Mutating a nanobody against a mycobacterial helix-turn-helix protein

A lone tyrosine is the only aromatic residue at the binding site on this helix-turn-helix domain-containing protein from Mycobacteriaceae. The rest of the site, mostly helical, mixes aliphatic side chains with glutamines, arginines and a glutamate. All structures and effects described here come from computation, not experiment.

Target sequence: MTTPQRALLSIPEAIAELRISRTQLYRMRAQGRIRVLRLGHRVLVPYREIQRLIDEALAGTPSEAHGG

Starting nanobody (VHH) sequence: QVQLVETGGGSVQAGDSLTLSCAASERISSFILLGWYRQVPGKEREPVAALFVASGGTNYADSVEGRFTISRDNAKNTMYLRMSSLKPEDTAVYYCAAVRVEPSGRASAYWGQGTQVTVSS

Predicted complex (target, then binder):
């Protein structure tokens, strides 16, 4: 099992990980769906933001064993 | 719409092996996460295994680590859960799941309908 070794991703790394375009990433940032960090002049995406997006998506679809 | 279909569930004896399959209606390489979850009636659904598509990294619940393996075959649009050394405690309905970022920017989860696994001592 590989533990993530990078806590922060560059913009190109984040768009590859999320399988989206650069334009889509900036749209998501503008919508408040993903937060970024600024370290000096660099803009970075915390890897935990990707994990949060995944967790929120899964939690929004509760157990599919619906009784009604 | 994305559809996920599980197969391979059934009844086995403790110590046996079983492989679950989950076929997707779209390319599984378009997702950011593939996973398996299970639920015992009256209890919360719990994660079993996850595969992060870009890195290929995997993650397992402590109770199944060393016994279960998640994998995928992109050509067949299918993910798998290979379960070995099965125990009665593994009895549950198993669900496959997949997550992707939609054009809207929202992350969506897709779920299969579940397949029963029953392990008798």
């Amino acid at each position: 099992m590989t533990t993530p070794q990078r806590a922060l991703l560059s913009i190109p790394e984040a768009i590859a990980e999320l399988r989206i375009s650069r334009t889509q990433l900036y749209r998501m940032r503008a919508q408040g769906r993903i937060r970024v960090l600024r370290l000096g002049h660099r803009v970075l995406v915390p890897y935990r933001e990707i994990q949060r997006l995944i967790d929120e998506a899964l939690a929004g679809t509760p157990s599919e064993a619906h009784g009604g | 719409q994305v559809q996920l279909v599980e197969t391979g569930g059934g009844s086995v004896q403790a110590g046996d092996s079983l492989t679950l399959s989950c076929a997707a209606s779209e390319r599984i390489s378009s997702f950011i996460l593939l996973g398996w979850y299970r639920q015992v009636p009256g209890k919360e659904r719990e994660p079993v295994a996850a595969l992060f598509v870009a890195s290929g990294g995997t993650n397992y619940a402590d109770s199944v680590e060393g016994r279960f393996t998640i994998s995928r075959d992109n050509a067949k649009n299918t993910m798998y859960l290979r379960m070995s050394s099965l125990k009665p405690e593994d009895t549950a309905v198993y669900y496959c799941a997949a997550v992707r970022v939609e054009p809207s920017g929202r992350a969506s989860a897709y779920w299969g309908q579940g397949t029963q696994v029953t392990v008798s001592s």

Residues are numbered sequentially along each chain, not by an antibody scheme. Every mutation is in the binder, and each mutant is compared with its parent, the best design up to that point. In the starting model, the binder's CDR1 lies against target Leu18, Arg19 and Ile54, CDR2 reaches Glu17 and the target's N-terminus, and CDR3 stretches from Gln24 to Leu58.

Mutant 1. In CDR1, Ser29 makes a backbone hydrogen bond to target Arg19; in CDR2, Phe52 rests on target Ile54. Does the S29D, F52R variant hold on to the target more tightly? Prediction: seemingly yes. Asp29 keeps the backbone bond, and Arg52 hydrogen-bonds to target Gln51. A long polar side chain may suit this edge of the hydrophobic surface, though neither mutation is tested alone. This mutant becomes the parent.

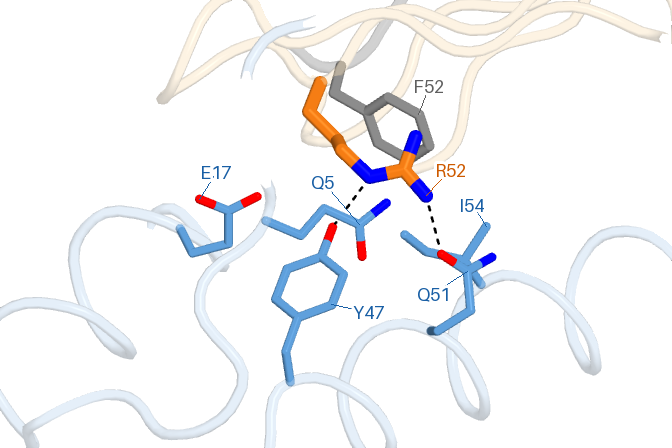
F52R near target Glu17, Tyr47, Gln51 and Ile54, with the old side chain gray, the new one orange and target residues blue. Here and below, any dashes link polar atoms that lie close in one sampled model; the description keeps to bonds found in a majority of the models.

Mutant 2. Consider A54F, which enlarges a CDR2 alanine lying against target Glu17. Does it raise, lower or preserve binding? Prediction: it preserves it. The ring touches target Ala16 as well as Glu17, but probably finds little hydrophobic surface to bury. The parent stays.

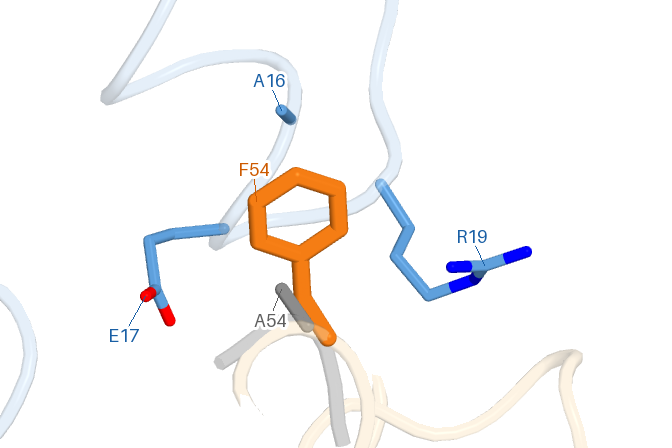
A54F beside target Ala16, Glu17 and Arg19.

Mutant 3. Ala97, at the base of CDR3, only grazes target Leu58. Does A97R represent an improvement in binding? Prediction: no, a regression. Arg97 packs on Leu58 and bonds to its backbone, but the pose shifts. Binder Leu33 and Val99 leave target Ile54, and binder Tyr37 leaves Leu58. That lost packing probably outweighs the new bond.

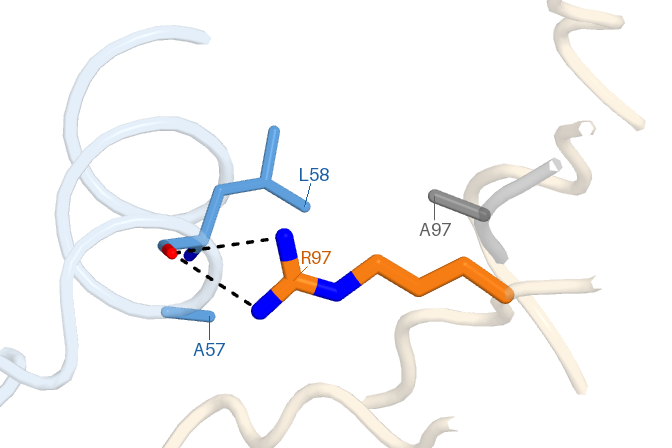
A97R beside target Ala57 and Leu58.

Mutant 4. Leu33 in CDR1 packs against target Ile54. Suppose L33R were introduced: what would happen to binding? Prediction: it would likely improve. The arginine still lies on Ile54 and adds hydrogen bonds to target Tyr47 and Gln51. Its aliphatic stem apparently does the leucine's job while its tip reaches polar partners. The binder also gains contacts with target Met1 and Thr3. L33R is carried forward.

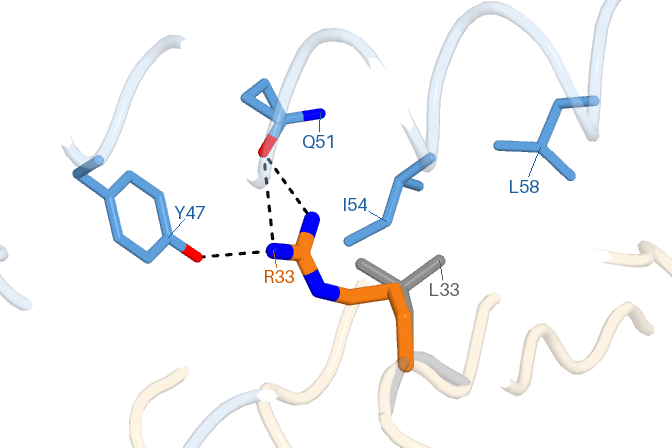
L33R among target Tyr47, Gln51, Ile54 and Leu58.

Mutant 5. Binder Asp29 bonds through its backbone to target Arg19, and binder Arg33 engages Tyr47, Gln51 and Ile54. In CDR3, Gly105 skims target Gln24, Met28 and Arg33, while Ser108 skims Ala57. Is D29S, R33Y, G105L, S108A a gain-of-affinity combination? Prediction: no, affinity is about unchanged. Ser29 and Ala108 behave like their predecessors. Tyr33 packs on target Ile54 and Leu58 without the arginine's hydrogen bonds, and Leu105 settles on Gln24, Arg27 and Met28. Gains and losses may cancel, and the parent stays.

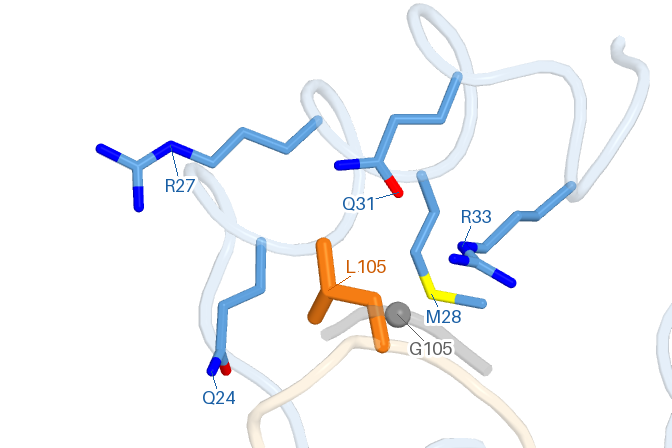
G105L near target Gln24, Arg27, Met28, Gln31 and Arg33.

Mutant 6. In CDR2, Ala54 touches target Glu17 and Gly57 brushes Thr3. In CDR3, Pro103 has a backbone bond to target Gln24, and Gly105 makes only glancing contact. Before A54P, G57N, P103V and G105L go on the order sheet, do they together hurt binding? Prediction: no, they are essentially neutral. Pro54 packs on target Ala16, Glu17 and Arg19, and Leu105 on Gln24, Arg27 and Met28, but Asn57 and Val103 find no lasting partner. The pose shifts and bonds to the target's N-terminus break, perhaps offsetting the added packing. None is kept.

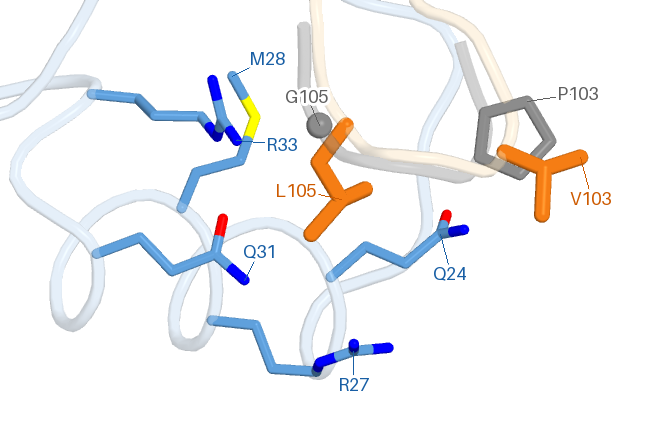
G105L and P103V near target Gln24, Arg27 and Met28.

Mutant 7. Ile32 in CDR1 sits on target Leu18, Arg19 and Ile54. Binder Ala54 touches Glu17, Asn59 touches Thr2, and Gly105 scarcely reaches the target. Does the I32F, A54S, N59G, G105L variant grip more tightly? Prediction: seemingly yes. Phe32 covers the same residues with a larger side chain, Ser54 bonds to the backbone of target Ala16, Gly59 makes little contact, and Leu105 packs on Gln24, Arg27 and Met28. Binder Arg33 trades its Gln51 bond for a salt bridge with target Glu17. Fuller packing and charge pairing may both help, but the credit is shared. All four mutations enter the parent.

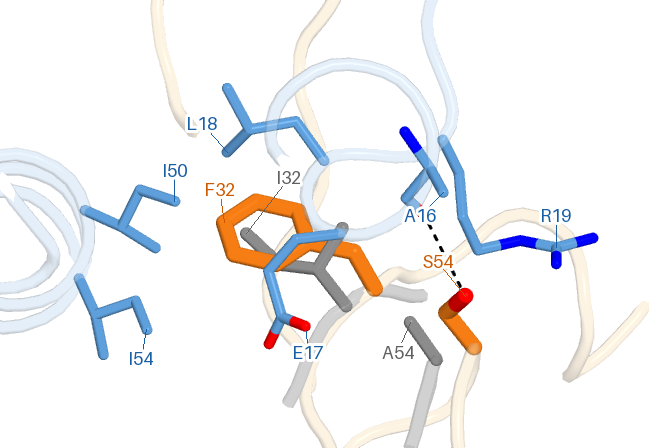
I32F and A54S near target Ala16, Glu17, Leu18, Arg19 and Ile54.

Mutant 8. Binder Phe32 lies on target Leu18, Arg19 and Ile54, while binder Arg33 engages Glu17, Tyr47 and Ile54. Consider F32I with R33Y: is binding raised, lowered or preserved? Prediction: lowered. Ile32 keeps the same neighbors, and Tyr33 packs on target Ile54 and Leu58 but forms neither the salt bridge nor the hydrogen bond. Binder Arg52 picks up Tyr47 and Gln51, apparently without making up the difference. Either mutation, or both, could be responsible.

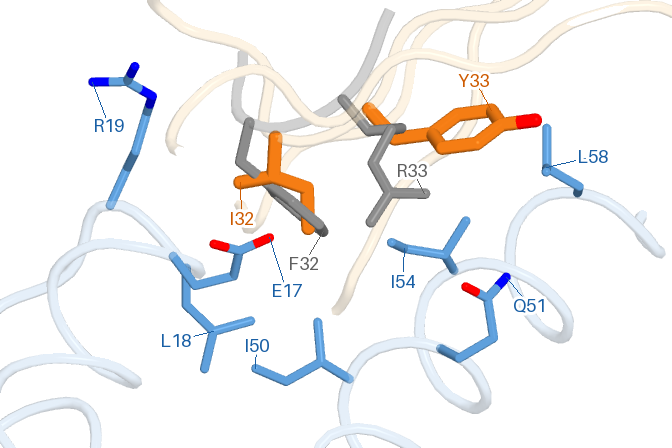
F32I and R33Y near target Glu17, Leu18, Arg19, Ile54 and Leu58.

Mutant 9. Gly59 in CDR2 barely meets target Met1 and Thr2. Is G59D an improvement? Prediction: no, binding is neither better nor worse. The aspartate only brushes target Met1 and Thr3, so its charge probably stays in solvent. The parent keeps its glycine.

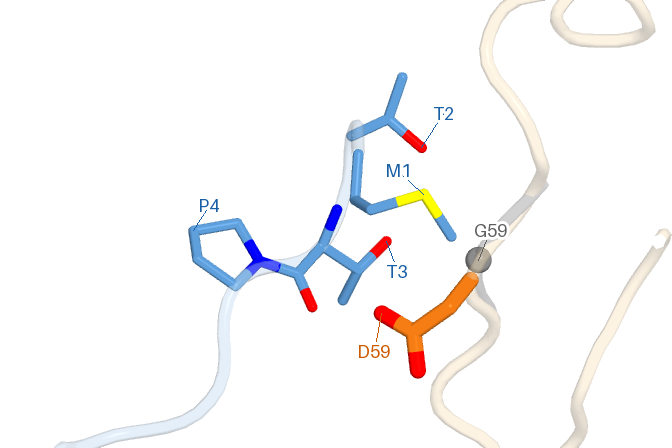
G59D beside target Met1, Thr2, Thr3 and Pro4.

Mutant 10. Suppose F32E replaced the binder ring that rests on target Leu18, Arg19 and Ile54. What would happen to binding? Prediction: it would probably weaken a great deal. Glu32 still touches Leu18 and Ile54 but sits close to target Glu17, and binder Val101 loses Leu18. Burying a carboxylate against hydrophobic residues and beside a like charge is the likely cost, despite new hydrogen bonds elsewhere.

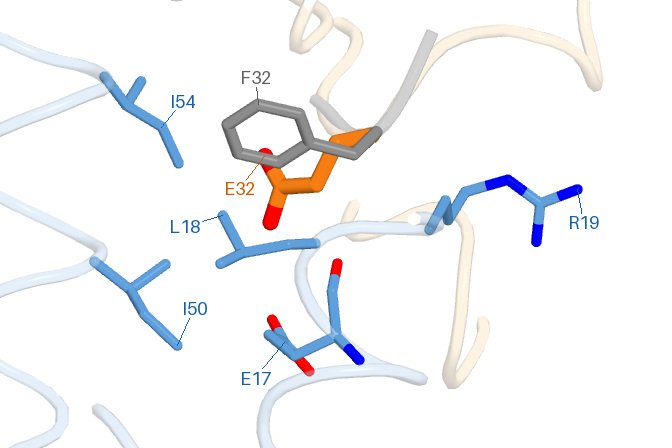
F32E among target Glu17, Leu18, Arg19, Ile50 and Ile54.

Mutant 11. Phe31 in CDR1 has only a faint contact with target Arg19. Is F31L a gain-of-affinity mutation? Prediction: no, it reduces affinity. Leucine makes the same faint contact, so the interface does not explain the loss. The ring may instead support the shape of CDR1.

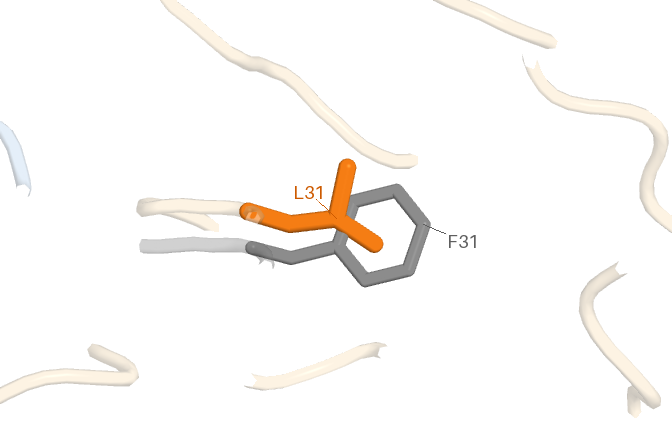
F31L, with no target residue close enough to be drawn.

Mutant 12. Binder Phe32 packs on target Leu18, Arg19 and Ile54, and Thr58 in CDR2 grazes Thr3. Before ordering F32Y with T58S, should we expect binding to suffer? Prediction: yes, severely. Tyr32 keeps the same neighbors and Ser58 gains a backbone bond to target Thr3, so the contacts show no obvious cause. The tyrosine hydroxyl may fit poorly in hydrophobic surroundings, but it is not tested separately.

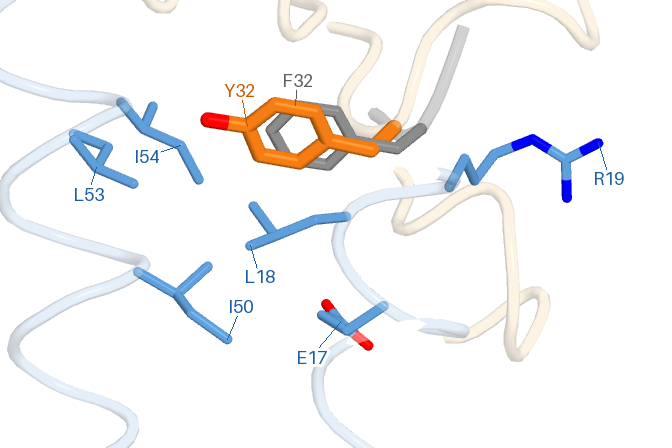
F32Y among target Leu18, Arg19, Ile50, Leu53 and Ile54.

Mutant 13. F31Q puts a polar amide in place of the binder ring that skims target Arg19. Does this variant hold on more tightly? Prediction: seemingly not; its grip loosens drastically. The model no longer places the binder reliably, so there are no new contacts to read. Together with F31L, this suggests a structural role that leucine partly fills and glutamine cannot.

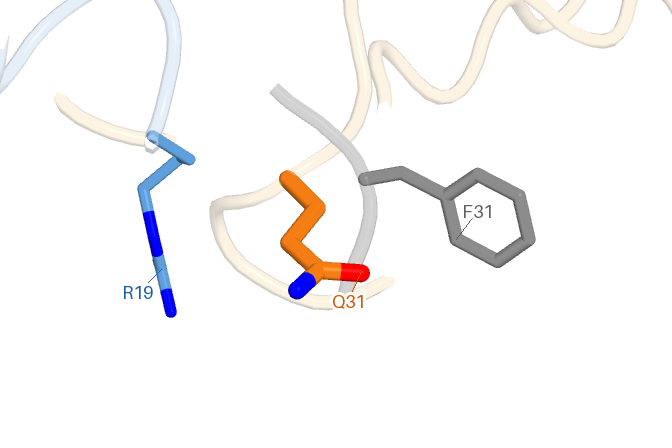
F31Q near target Arg19.

Mutant 14. Consider S54A, which removes the binder hydroxyl bonded to the backbone of target Ala16. Does binding rise, fall or hold? Prediction: it holds. Alanine only lightly touches target Ala16, Glu17 and Arg19. The lost bond seems to be worth little, perhaps because water can replace it. Ser54 stays in the parent.

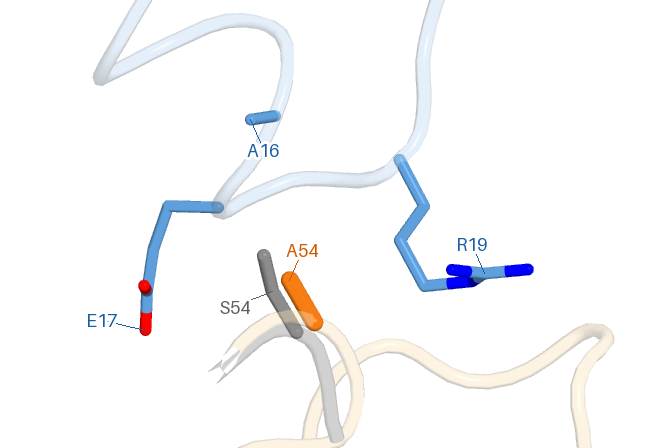
S54A beside target Ala16, Glu17 and Arg19.

Mutant 15. Binder Thr58 just reaches target Thr3. Does T58N improve binding? Prediction: no, it is about the same, and the mutation is not kept. Asn58 forms a backbone bond to Thr3, as Ser58 does in mutant 12. This tolerance points suspicion for that earlier loss toward F32Y, without proving it.

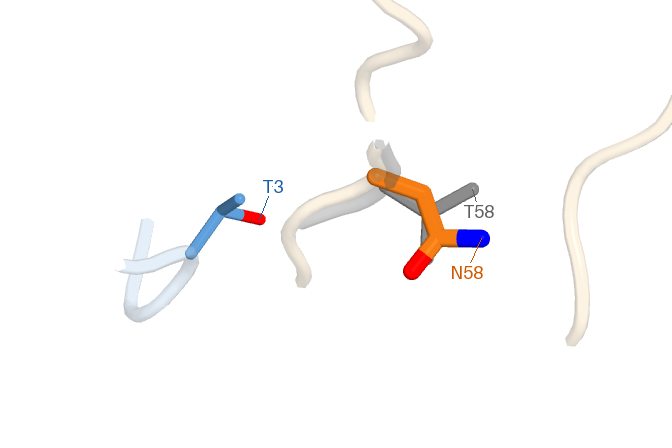
T58N beside target Thr3.

Mutant 16. Binder Phe31 skims target Arg19, and binder Arg33 pairs with Glu17, bonds to Tyr47 and lies on Ile54. Suppose F31E and R33Q were introduced together: what would follow? Prediction: binding would probably weaken sharply. No dependable pose emerges. Glutamine cannot make the salt bridge, but losing the ring at position 31 might be enough by itself, judging from F31Q.

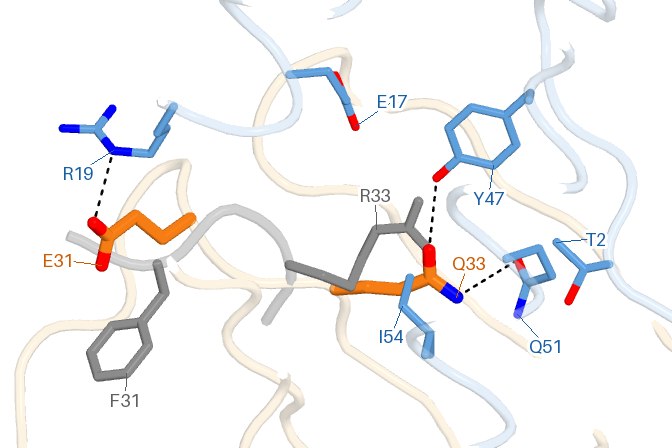
R33Q and F31E near target Glu17, Arg19, Tyr47, Gln51 and Ile54.

Mutant 17. Binder Ser54 bonds to the backbone of target Ala16. Is S54T, which adds a methyl group, a gain-of-affinity mutation? Prediction: no, affinity is essentially unchanged. Threonine keeps the bond, packs on Ala16 and adds a hydrogen bond to target Arg19. Contacts at this position again seem to count for little, and the parent stays.

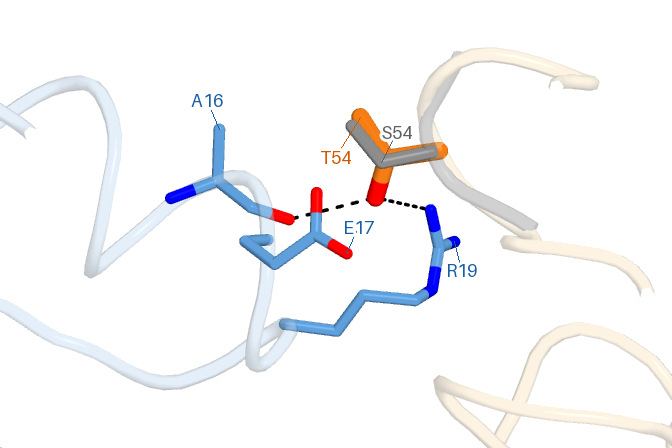
S54T beside target Ala16, Glu17 and Arg19.

Mutant 18. Binder Ser54 bonds to target Ala16, and Leu105 packs on Gln24, Arg27 and Met28. Further along CDR3, Arg106 grazes target Arg33, and Ala107 grazes Leu53 and Ala57. Would ordering S54L, L105R, R106D and A107Y together hurt binding? Prediction: yes, badly. The model finds no trustworthy arrangement for the complex. Arg105 might be repelled by target Arg27, or Tyr107 might be too bulky, but the four effects cannot be separated.

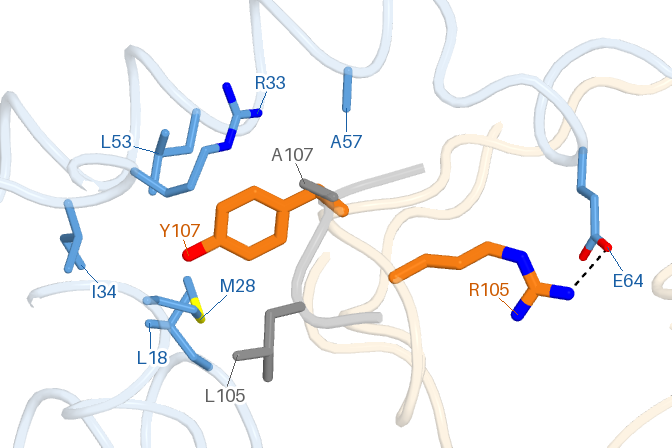
A107Y and L105R near target Leu18, Met28, Arg33, Leu53 and Ala57.

Mutant 19. L105Q makes polar the binder side chain lying across target Gln24, Arg27 and Met28. Does this variant hold the target more tightly? Prediction: seemingly not; its grip stays similar. Glutamine keeps that packing and adds a hydrogen bond to target Gln31. This partly polar surface apparently accepts either neutral side chain, and the parent keeps Leu105.

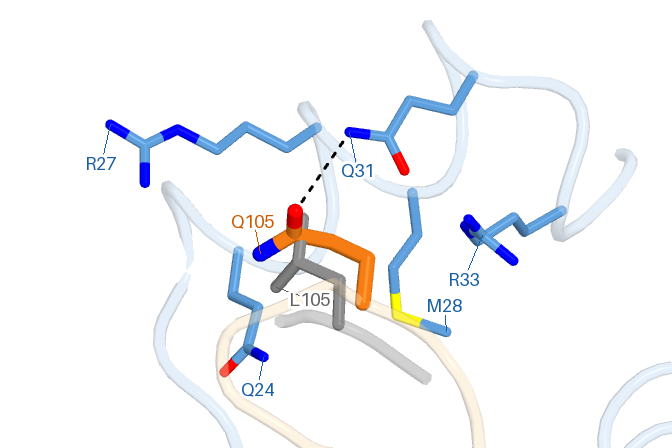
L105Q among target Gln24, Arg27, Met28 and Gln31.

The best design overall is mutant 7, carrying S29D, I32F, L33R, F52R, A54S, N59G and G105L. It is predicted to bind far better than the starting nanobody, with a confidently modelled interface.

Final sequence: QVQLVETGGGSVQAGDSLTLSCAASERIDSFFRLGWYRQVPGKEREPVAALRVSSGGTGYADSVEGRFTISRDNAKNTMYLRMSSLKPEDTAVYYCAAVRVEPSLRASAYWGQGTQVTVSS

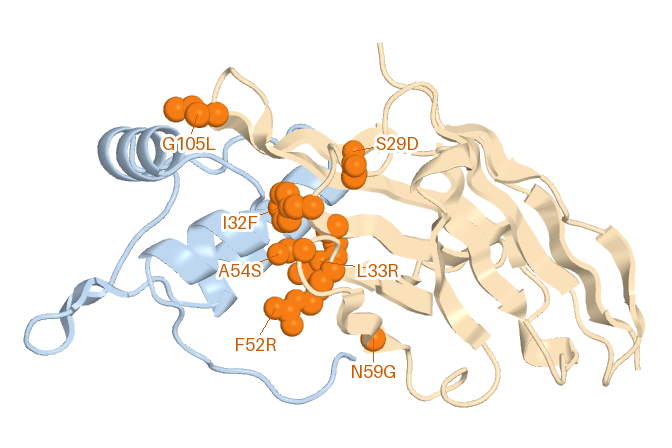
The final complex, with the target pale blue, the binder pale orange and the side chains that differ from the start as orange spheres.

What does this target want from a binder? The predictions favor hydrophobic cover for its Leu18, Ile54 and Leu58. Binder Phe32 spans the first two, Val101 covers Leu18 along with Ile20 and Met28, and Tyr37, Val99, Ala109 and Trp111 gather around Leu58. At the polar border they favor long, positive side chains. Binder Arg33 lies on Ile54 while reaching Glu17 and Tyr47, and binder Arg52 also pairs with Glu17 and bonds to Gln5. Binder Phe31 is best retained despite its slight contact.

There is more freedom elsewhere. Binder position 105 takes leucine or glutamine against target Gln24, Arg27 and Met28, while positions 54, 58 and 59 tolerate the single mutations tried without gaining from them. The predictions argue against an acid at binder position 32 and, less certainly, a tyrosine there. They also disfavor giving up the ring at position 31, or placing an arginine at 97, where a new hydrogen bond comes at the expense of hydrophobic packing.